# Nanobody design against an Arm DNA-binding domain-containing protein from Cytophagales

Target sequence: MASIDVLLYTSKVLKNGEHPIMVRLIKDRKPKYISVGMSCSKAMWDDKKNLPAKKHPLATEMIIKIERTKTDARRLLMQLEDEKASFTAEEFTKKLKNQVNV

Starting nanobody (numbered sequentially, not by an antibody scheme): EVKLVESGGGLVQPGGSLRLSCAASGSISDFIVMGWYRQTPGKQRDLVADIHRAGYTKYGDSVKGRFTISRDNTKNTVYLQMNSLKPEDTAVYYCYGESLGNNVYWGQGTQVTVSS

Predicted starting complex, target first:
Amino acid sequence: MASIDVLLYTSKVLKNGEHPIMVRLIKDRKPKYISVGMSCSKAMWDDKKNLPAKKHPLATEMIIKIERTKTDARRLLMQLEDEKASFTAEEFTKKLKNQVNV
Amino acid sequence: EVKLVESGGGLVQPGGSLRLSCAASGSISDFIVMGWYRQTPGKQRDLVADIHRAGYTKYGDSVKGRFTISRDNTKNTVYLQMNSLKPEDTAVYYCYGESLGNNVYWGQGTQVTVSS
């Protein structure tokens, strides 16, 4: 069973002091993380909603990018499940990055 | 219970047009994304088009420039205008919806056949 979610990855601190916004894949109880390509401070992040706070100057852009990234990840997961009965989180992460870069 | 209902499929000649509609019914009204996938026998479902609640669209490569997706958020309805139809567009077209609660919904599918 696999699930896809989004969170602020506070274990990593970027040069600007912010944290990357990540898509989290959980498969076979093992998480993997993929950057959404944006960052946010902890103070400007709403932990209850897993979204930037409404007061964040880029909140609308961030929410759209988060929502789009989750939808694209769900589409890839669907394609992988249709093709094969099993795959690893590493395989999923690689395919997602390739689709984003192409 | 949420239900997606497609309409507008059918038989059309090459070069023709069709307009697909998909309406959401039931208790849920907040879709982040609505859209269309298509499937031919023996193949996986492929993205045709989707549209984010903010109006941003994405199209499959084979339909860009020929198909247009739109949505009416007040009716929870998504539309697909299909122009310049080709025989390779023949497929079952499935409505797709993704809610704020991370739930995914599929319609039952509508057949589109492009043939003389």
């Amino acid at each position: 069973m696999a699930s896809i979610d989004v969170l602020l990855y506070t274990s990593k601190v970027l040069k600007n002091g912010e944290h990357p916004i990540m898509v989290r894949l959980i498969k076979d109880r093992k998480p993997k993380y993929i950057s959404v390509g944006m960052s946010c401070s902890k103070a400007m992040w709403d932990d209850k909603k897993n979204l930037p706070a409404k007061k964040h100057p880029l909140a609308t852009e961030m929410i759209i990018k988060i929502e789009r990234t989750k939808t694209d990840a769900r589409r890839l997961l669907m394609q992988l499940e249709d093709e094969k009965a099993s795959f690893t989180a590493e395989e999923f992460t690689k395919k997602l990055k390739n689709q984003v870069n192409v | 219970e949420v239900k997606l209902v497609e309409s507008g499929g059918g038989l059309v000649q090459p070069g023709g047009s069709l307009r697909l509609s998909c309406a959401a019914s039931g208790s849920i009204s907040d879709f982040i994304v609505m859209g269309w996938y298509r499937q031919t026998p023996g193949k996986q479902r492929d993205l045709v088009a989707d549209i984010h609640r903010a109006g941003y669209t994405k199209y499959g490569d084979s339909v860009k420039g020929r198909f247009t997706i739109s949505r009416d958020n007040t009716k929870n309805t998504v539309y697909l205008q299909m122009n310049s139809l080709k025989p390779e567009d023949t497929a079952v077209y499935y409505c797709y919806g993704e809610s704020l609660g991370n739930n995914v919904y599929w319609g039952q599918g509508t057949q589109v056949t492009v043939s003389s």

All structures here are computed, and every binding outcome is a prediction drawn from those modelled interfaces rather than a measurement.

## 1. K58Y

The sequence containing K58Y is predicted to bind the target far more loosely than its parent, the starting design. In the parent, K58 of CDR2 forms a salt bridge with target D72, despite lying near the like charge of target R75. Tyrosine removes both the attraction and the repulsion, and the variant has no reliable docked pose. The salt bridge probably outweighs the repulsion, although the ring may also fit poorly.

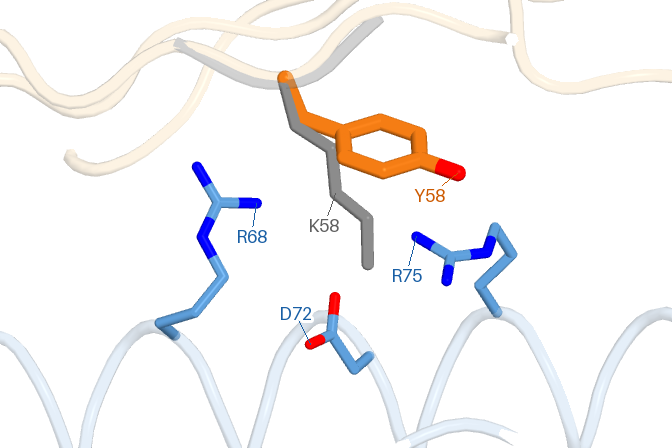
K58Y laid onto the parent's pose, with the old side chain gray, the new one orange and target R68, D72 and R75 blue. These views use one predicted model apiece and draw its polar contacts as dashes; the text counts only contacts that most of the models share.

## 2. I32H/H52S/N102Y

As a variant of the parent, I32H/H52S/N102Y is predicted to be a much weaker binder. The replacements touch all three CDRs. In the parent, I32 rests against target E67, H52 contacts target I64 and hydrogen-bonds to E67, and N102 hydrogen-bonds to target K70. Serine offers less packing surface, and tyrosine is much bulkier than asparagine, but with no dependable pose the loss cannot be assigned to one replacement.

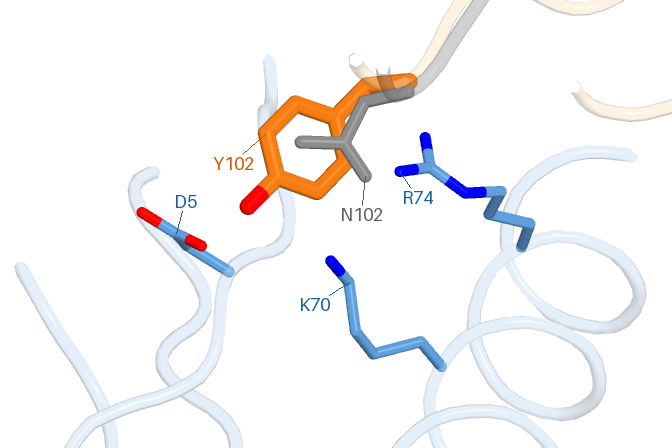
N102Y laid onto the parent's pose, beside target D5, K70 and R74.

## 3. I32P/Y56F/Y96K

The I32P/Y56F/Y96K variant is predicted to engage the target more strongly than the parent does, and becomes the new parent. P32 in CDR1 still packs against target E67. F56 in CDR2 keeps the contact with target I64, so that hydrophobic contact does not need the tyrosine hydroxyl. In CDR3, Y96 only grazes target T71 and R74, and K96 makes no lasting contact. These small differences do not explain the gain.

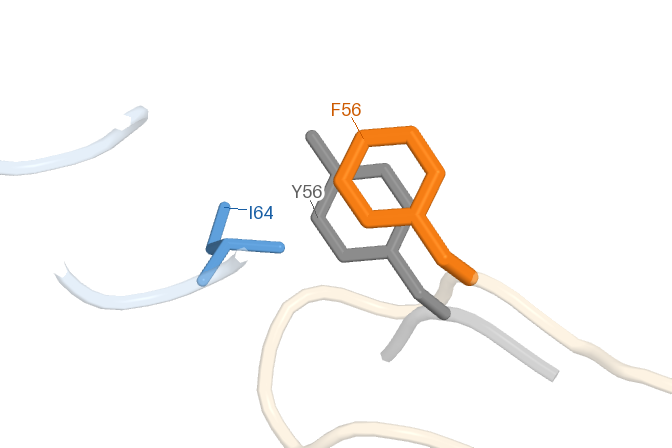
Y56F beside target I64.

## 4. P32F/H52I/F56H

The sequence containing P32F/H52I/F56H is predicted to bind more tightly, and all three replacements carry forward. The larger F32 reaches target K70 as well as E67. I52 gives up the histidine's hydrogen bond to target E67 but stays against I64, a natural partner for an aliphatic side chain. H56 also keeps its I64 contact and adds a backbone hydrogen bond with target R68.

Elsewhere, binder Y37 gains a hydrogen bond to target R75, and binder K58 packs against R68. Broader contact with the target's helical surface plausibly accounts for the gain, though no replacement is isolated.

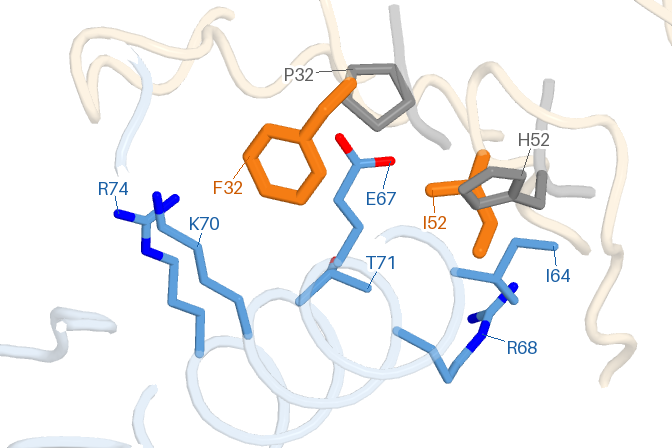
H52I and P32F among target I64, E67, R68, K70, T71 and R74.

## 5. D50K/H56F/N102Y

Relative to the parent, D50K/H56F/N102Y is expected to be a far weaker binder, and it docks differently. The parent's D50, in CDR2, forms salt bridges with target R68 and R75, while lying close to the acidic D72. K50 instead pairs with target E61. F56 leaves target I64 and R68 for K54, A59, T60 and I63. Y102 trades hydrogen bonds with target D5, K70 and R74 for packing on R68 and D72 and a hydrogen bond to D72.

Placing a positive charge between two arginines is a plausible cause of the move, but the other replacements may contribute. New contacts in a different pose need not compensate for those abandoned.

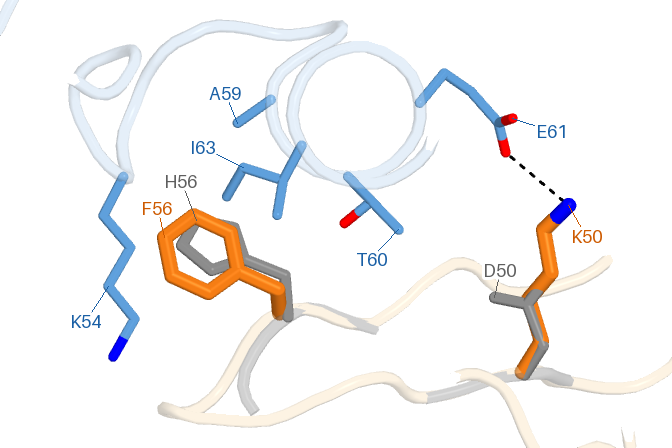
H56F and D50K, with the parent laid onto the new pose, near target K54, A59, T60, E61 and I63.

## 6. F32L/I52V

The F32L/I52V variant engages the target more strongly than the parent in the prediction, and replaces it. L32 covers target E67 and K70 as phenylalanine does, so those contacts do not require a ring. The shorter V52 packs against target E67 and R68 instead of I64.

Binder R53 and A54 both gain backbone hydrogen bonds with E67, and binder E98 gains packing on target R74. Some contacts go: binder Y37 leaves target M78, A54 leaves I64, and E98 loses its hydrogen bond to T71. The smaller side chains may let CDR2 settle closer around E67.

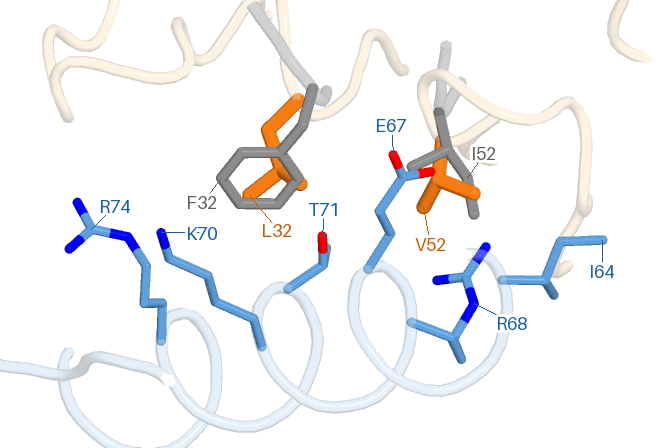
F32L and I52V among target I64, E67, R68, K70, T71 and R74.

## 7. T57Y/E98L

The sequence containing T57Y/E98L is predicted to bind much more loosely, with no well-defined pose. The parent's T57, in CDR2, scarcely reaches target R68, whereas E98 in CDR3 both packs against target R74 and forms a salt bridge with it. Leucine could preserve packing but cannot pair with the charge. That is the likelier cause, although added bulk at 57 cannot be excluded.

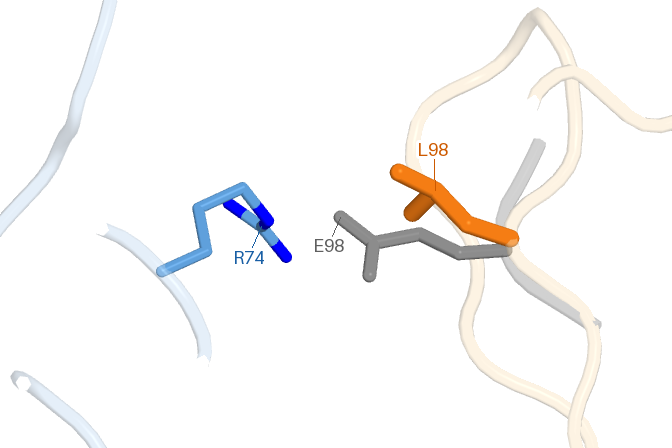
E98L laid onto the parent's pose, beside target R74.

## 8. V52I/H56Y/T57P

As a variant of the parent, V52I/H56Y/T57P is modelled as a much weaker binder and yields no trustworthy pose. In the parent, V52 lies against target E67 and R68, and H56 packs on target I64 and R68, with both backbone and side-chain hydrogen bonds to R68. T57 is peripheral.

I52 and Y56 each appear in earlier parents, so neither is incompatible with docking in itself. Proline at 57 could distort the backbone beside H56, and tyrosine may not reproduce the histidine's hydrogen bonding, but these effects are not separated.

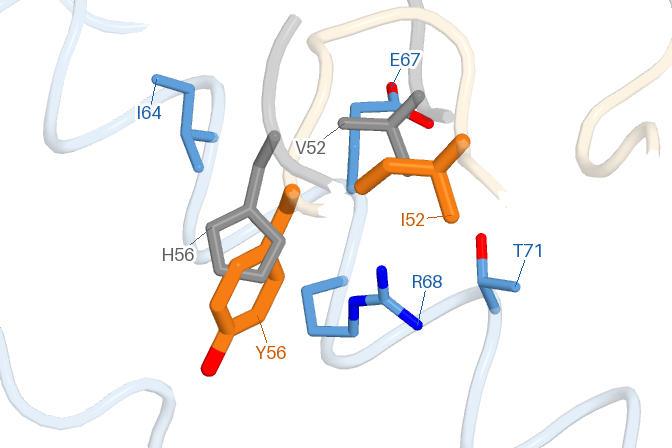
V52I and H56Y near target I64, E67, R68 and T71.

## 9. R53G

The R53G variant is predicted to engage the target far less strongly than the parent does. R53 in CDR2 makes a salt bridge and a backbone hydrogen bond with target E67, whereas G53 has no persistent contact. Its neighbours change too: binder V52 and A54 lose their E67 contacts, and L32 loses target K70. V52 picks up target I64 and binder E98 regains its hydrogen bond to T71, which evidently does not compensate.

Glycine both removes the charge and makes the backbone more flexible. The spread of the losses suggests that R53 helps hold the loop in shape around E67.

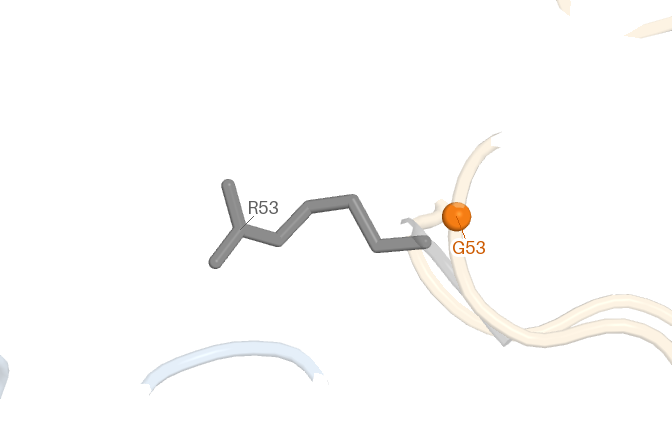
R53G, with the parent laid onto the new pose and no target residue close enough to be drawn.

## 10. D50Y

The sequence containing D50Y is expected to bind far more loosely, and no convincing pose emerges. This replacement isolates position 50. Tyrosine cannot make the aspartate's salt bridges with target R68 and R75, and it puts a large ring in their place. Any relief of the repulsion from target D72 appears insufficient to offset the lost charge pairing or the added bulk.

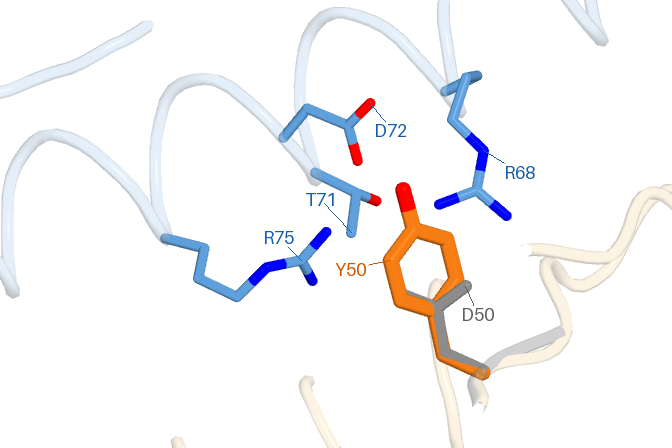
D50Y laid onto the parent's pose, near target R68, T71, D72 and R75.

## 11. K96Y

Compared with the parent, K96Y is predicted to be a stronger binder, and it is carried forward. It restores the starting residue, which in this background packs against target M78, where K96 makes no stable contact. An aromatic ring suits the hydrophobic methionine, and it also removes a positive charge from a binder facing an arginine-rich surface.

Further along CDR3, N102 gains hydrogen bonds to target D5 and the backbone of I4, and V104 gains packing on target R74 as N102 loses it. Binder R53 loses its salt bridge with E67, so that bridge appears dispensable here. The result also suggests that Y96K is not the source of the gain in variant 3, though the backgrounds differ.

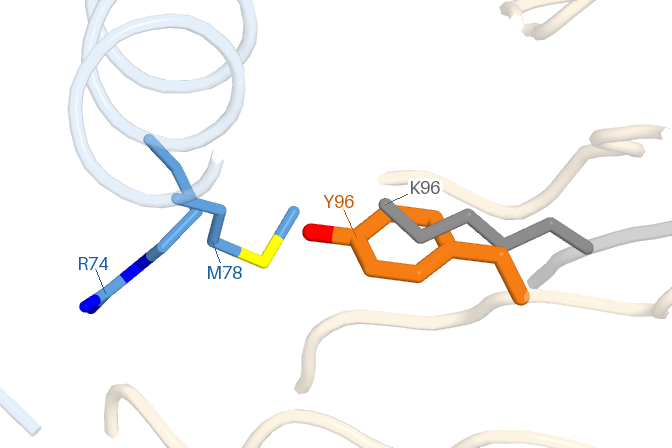
K96Y beside target R74 and M78.

## 12. N102P

The N102P variant is predicted to engage the target much less strongly than the parent does, and its pose shifts. N102 rests on target S3 and hydrogen-bonds to the I4 backbone, D5 and R74, linking a target strand to the helical surface. Proline has no hydrogen-bond donor and restricts the loop, and P102 only brushes R74.

Framework residues Q44 and R45 gain contacts with target E83 and D82 respectively. However, binder R53 and A54 lose their backbone hydrogen bonds with E67, and Y96 leaves M78. N102 therefore seems to help position the whole nanobody.

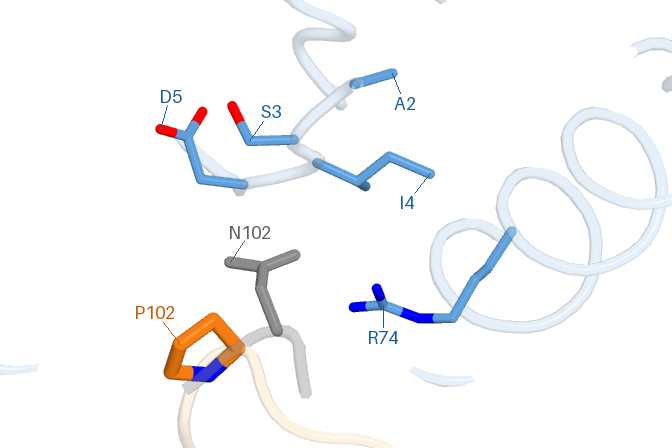
N102P near target A2, S3, I4, D5 and R74.

## 13. V52H/R53H/Y96D

The sequence containing V52H/R53H/Y96D binds far more loosely in the prediction, without a reliable pose. The replacements disturb the parent's V52 packing on target E67 and R68, the R53 backbone hydrogen bond with E67, and the Y96 contact with M78. Aspartate is a poor partner for methionine, and the histidines may reshape CDR2. Since H52 docks in the starting design, it cannot simply be blamed.

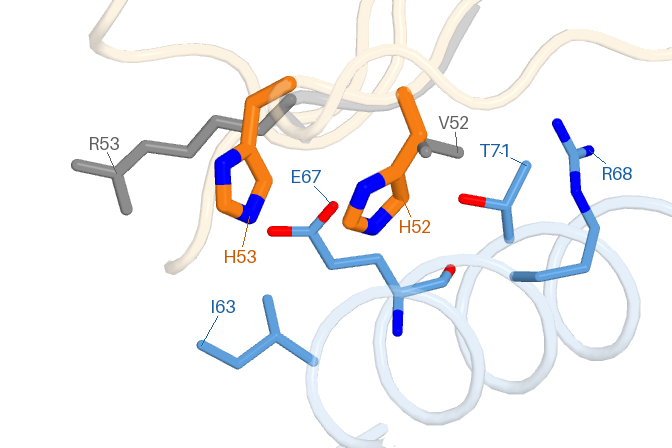
V52H and R53H laid onto the parent's pose, near target I63, E67, R68 and T71.

## 14. V52A/A54Y/H56Y

As a variant of the parent, V52A/A54Y/H56Y is expected to be a far weaker binder, and its placement is uncertain. Alanine at 52 offers less surface to target E67 and R68. Tyrosine at 54 adds bulk where the parent's backbone bonds with E67, and tyrosine at 56 replaces the histidine that hydrogen-bonds to R68. Any of these could unsettle CDR2.

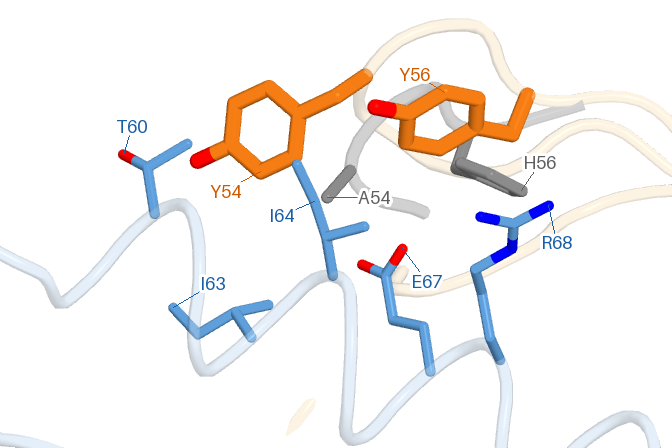
H56Y and A54Y near target T60, I63, I64, E67 and R68.

## 15. D50W/R53P/T57V

The D50W/R53P/T57V variant is modelled as engaging the target far less strongly than the parent, with no credible pose. Tryptophan removes the D50 salt bridges with target R68 and R75. Proline constrains the backbone where R53 bonds with target E67, while T57V alters a residue that hardly meets R68. The single replacements already tried at 50 and 53 make those positions the likelier causes.

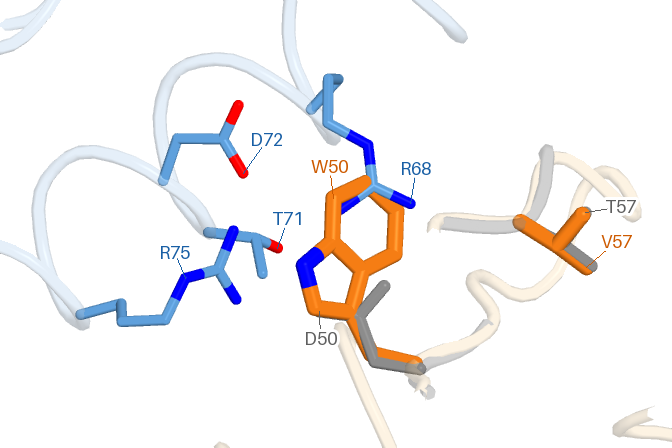
D50W and T57V laid onto the parent's pose, near target R68, T71, D72 and R75.

## 16. D50N/A54G

The sequence containing D50N/A54G is predicted to bind much more loosely and has no settled pose. Asparagine is about the size of aspartate but cannot form its salt bridges with target R68 and R75, which suggests that charge matters at 50 even without added bulk. Glycine at 54 may also loosen the backbone that bonds with target E67, so this is not a clean test of charge.

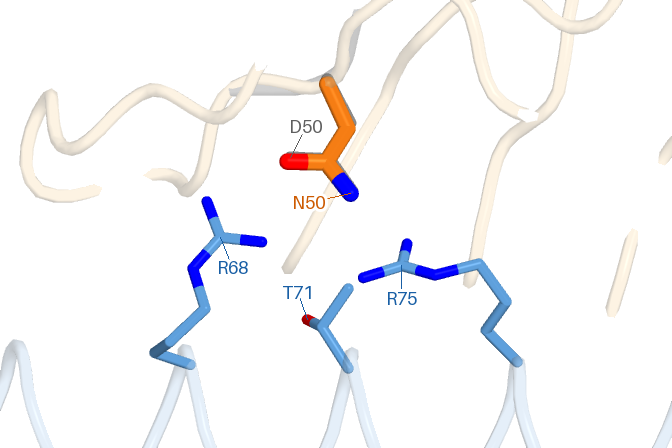
D50N laid onto the parent's pose, near target R68, T71 and R75.

## The best design and what the target favors

The best design is variant 11, which differs from the start by I32L/H52V/Y56H. Its modelled interface is confident, and its predicted binding is far stronger than that of the starting design.

Final sequence: EVKLVESGGGLVQPGGSLRLSCAASGSISDFLVMGWYRQTPGKQRDLVADIVRAGHTKYGDSVKGRFTISRDNTKNTVYLQMNSLKPEDTAVYYCYGESLGNNVYWGQGTQVTVSS

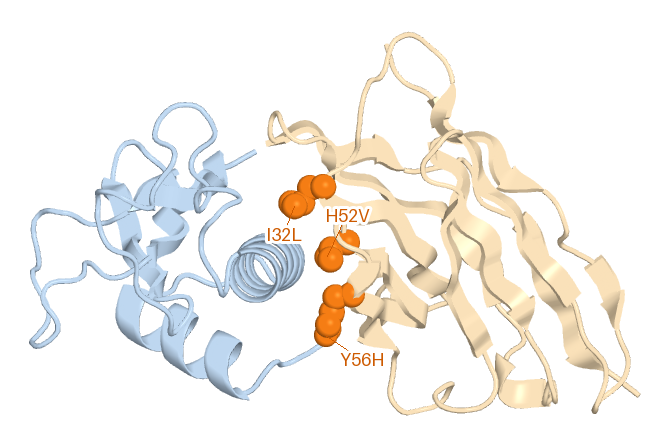
The final complex, with the target pale blue, the binder pale orange and the side chains that differ from the start shown as orange spheres.

The predictions favor charge complementarity along the target's helical surface: binder D50 between target R68 and R75, K58 against D72, and E98 against R74. Every variant that replaces one of these is predicted to bind much more weakly, although only D50Y and K58Y are tested alone.

Around target I64, E67, R68 and K70, they favor leucine at 32, a compact valine at 52, and a histidine at 56 that can both pack and hydrogen-bond. These arrive in combinations, so their individual contributions are uncertain. R53 and A54 supply backbone hydrogen bonds with E67. In CDR3, the models favor tyrosine over lysine at 96 against target M78, and asparagine at 102 to link target I4, D5 and R74. Binder V33 on target T71, Y37 and L47 on R75, V104 on R74 and W106 on M78 complete the packing, but are never varied.

The changes to avoid, on these predictions, are removing or reversing the paired charges, glycine at 53 and proline at 102. Proline or added bulk at 57 and replacements at 54 also warrant caution, though they appear only alongside other changes.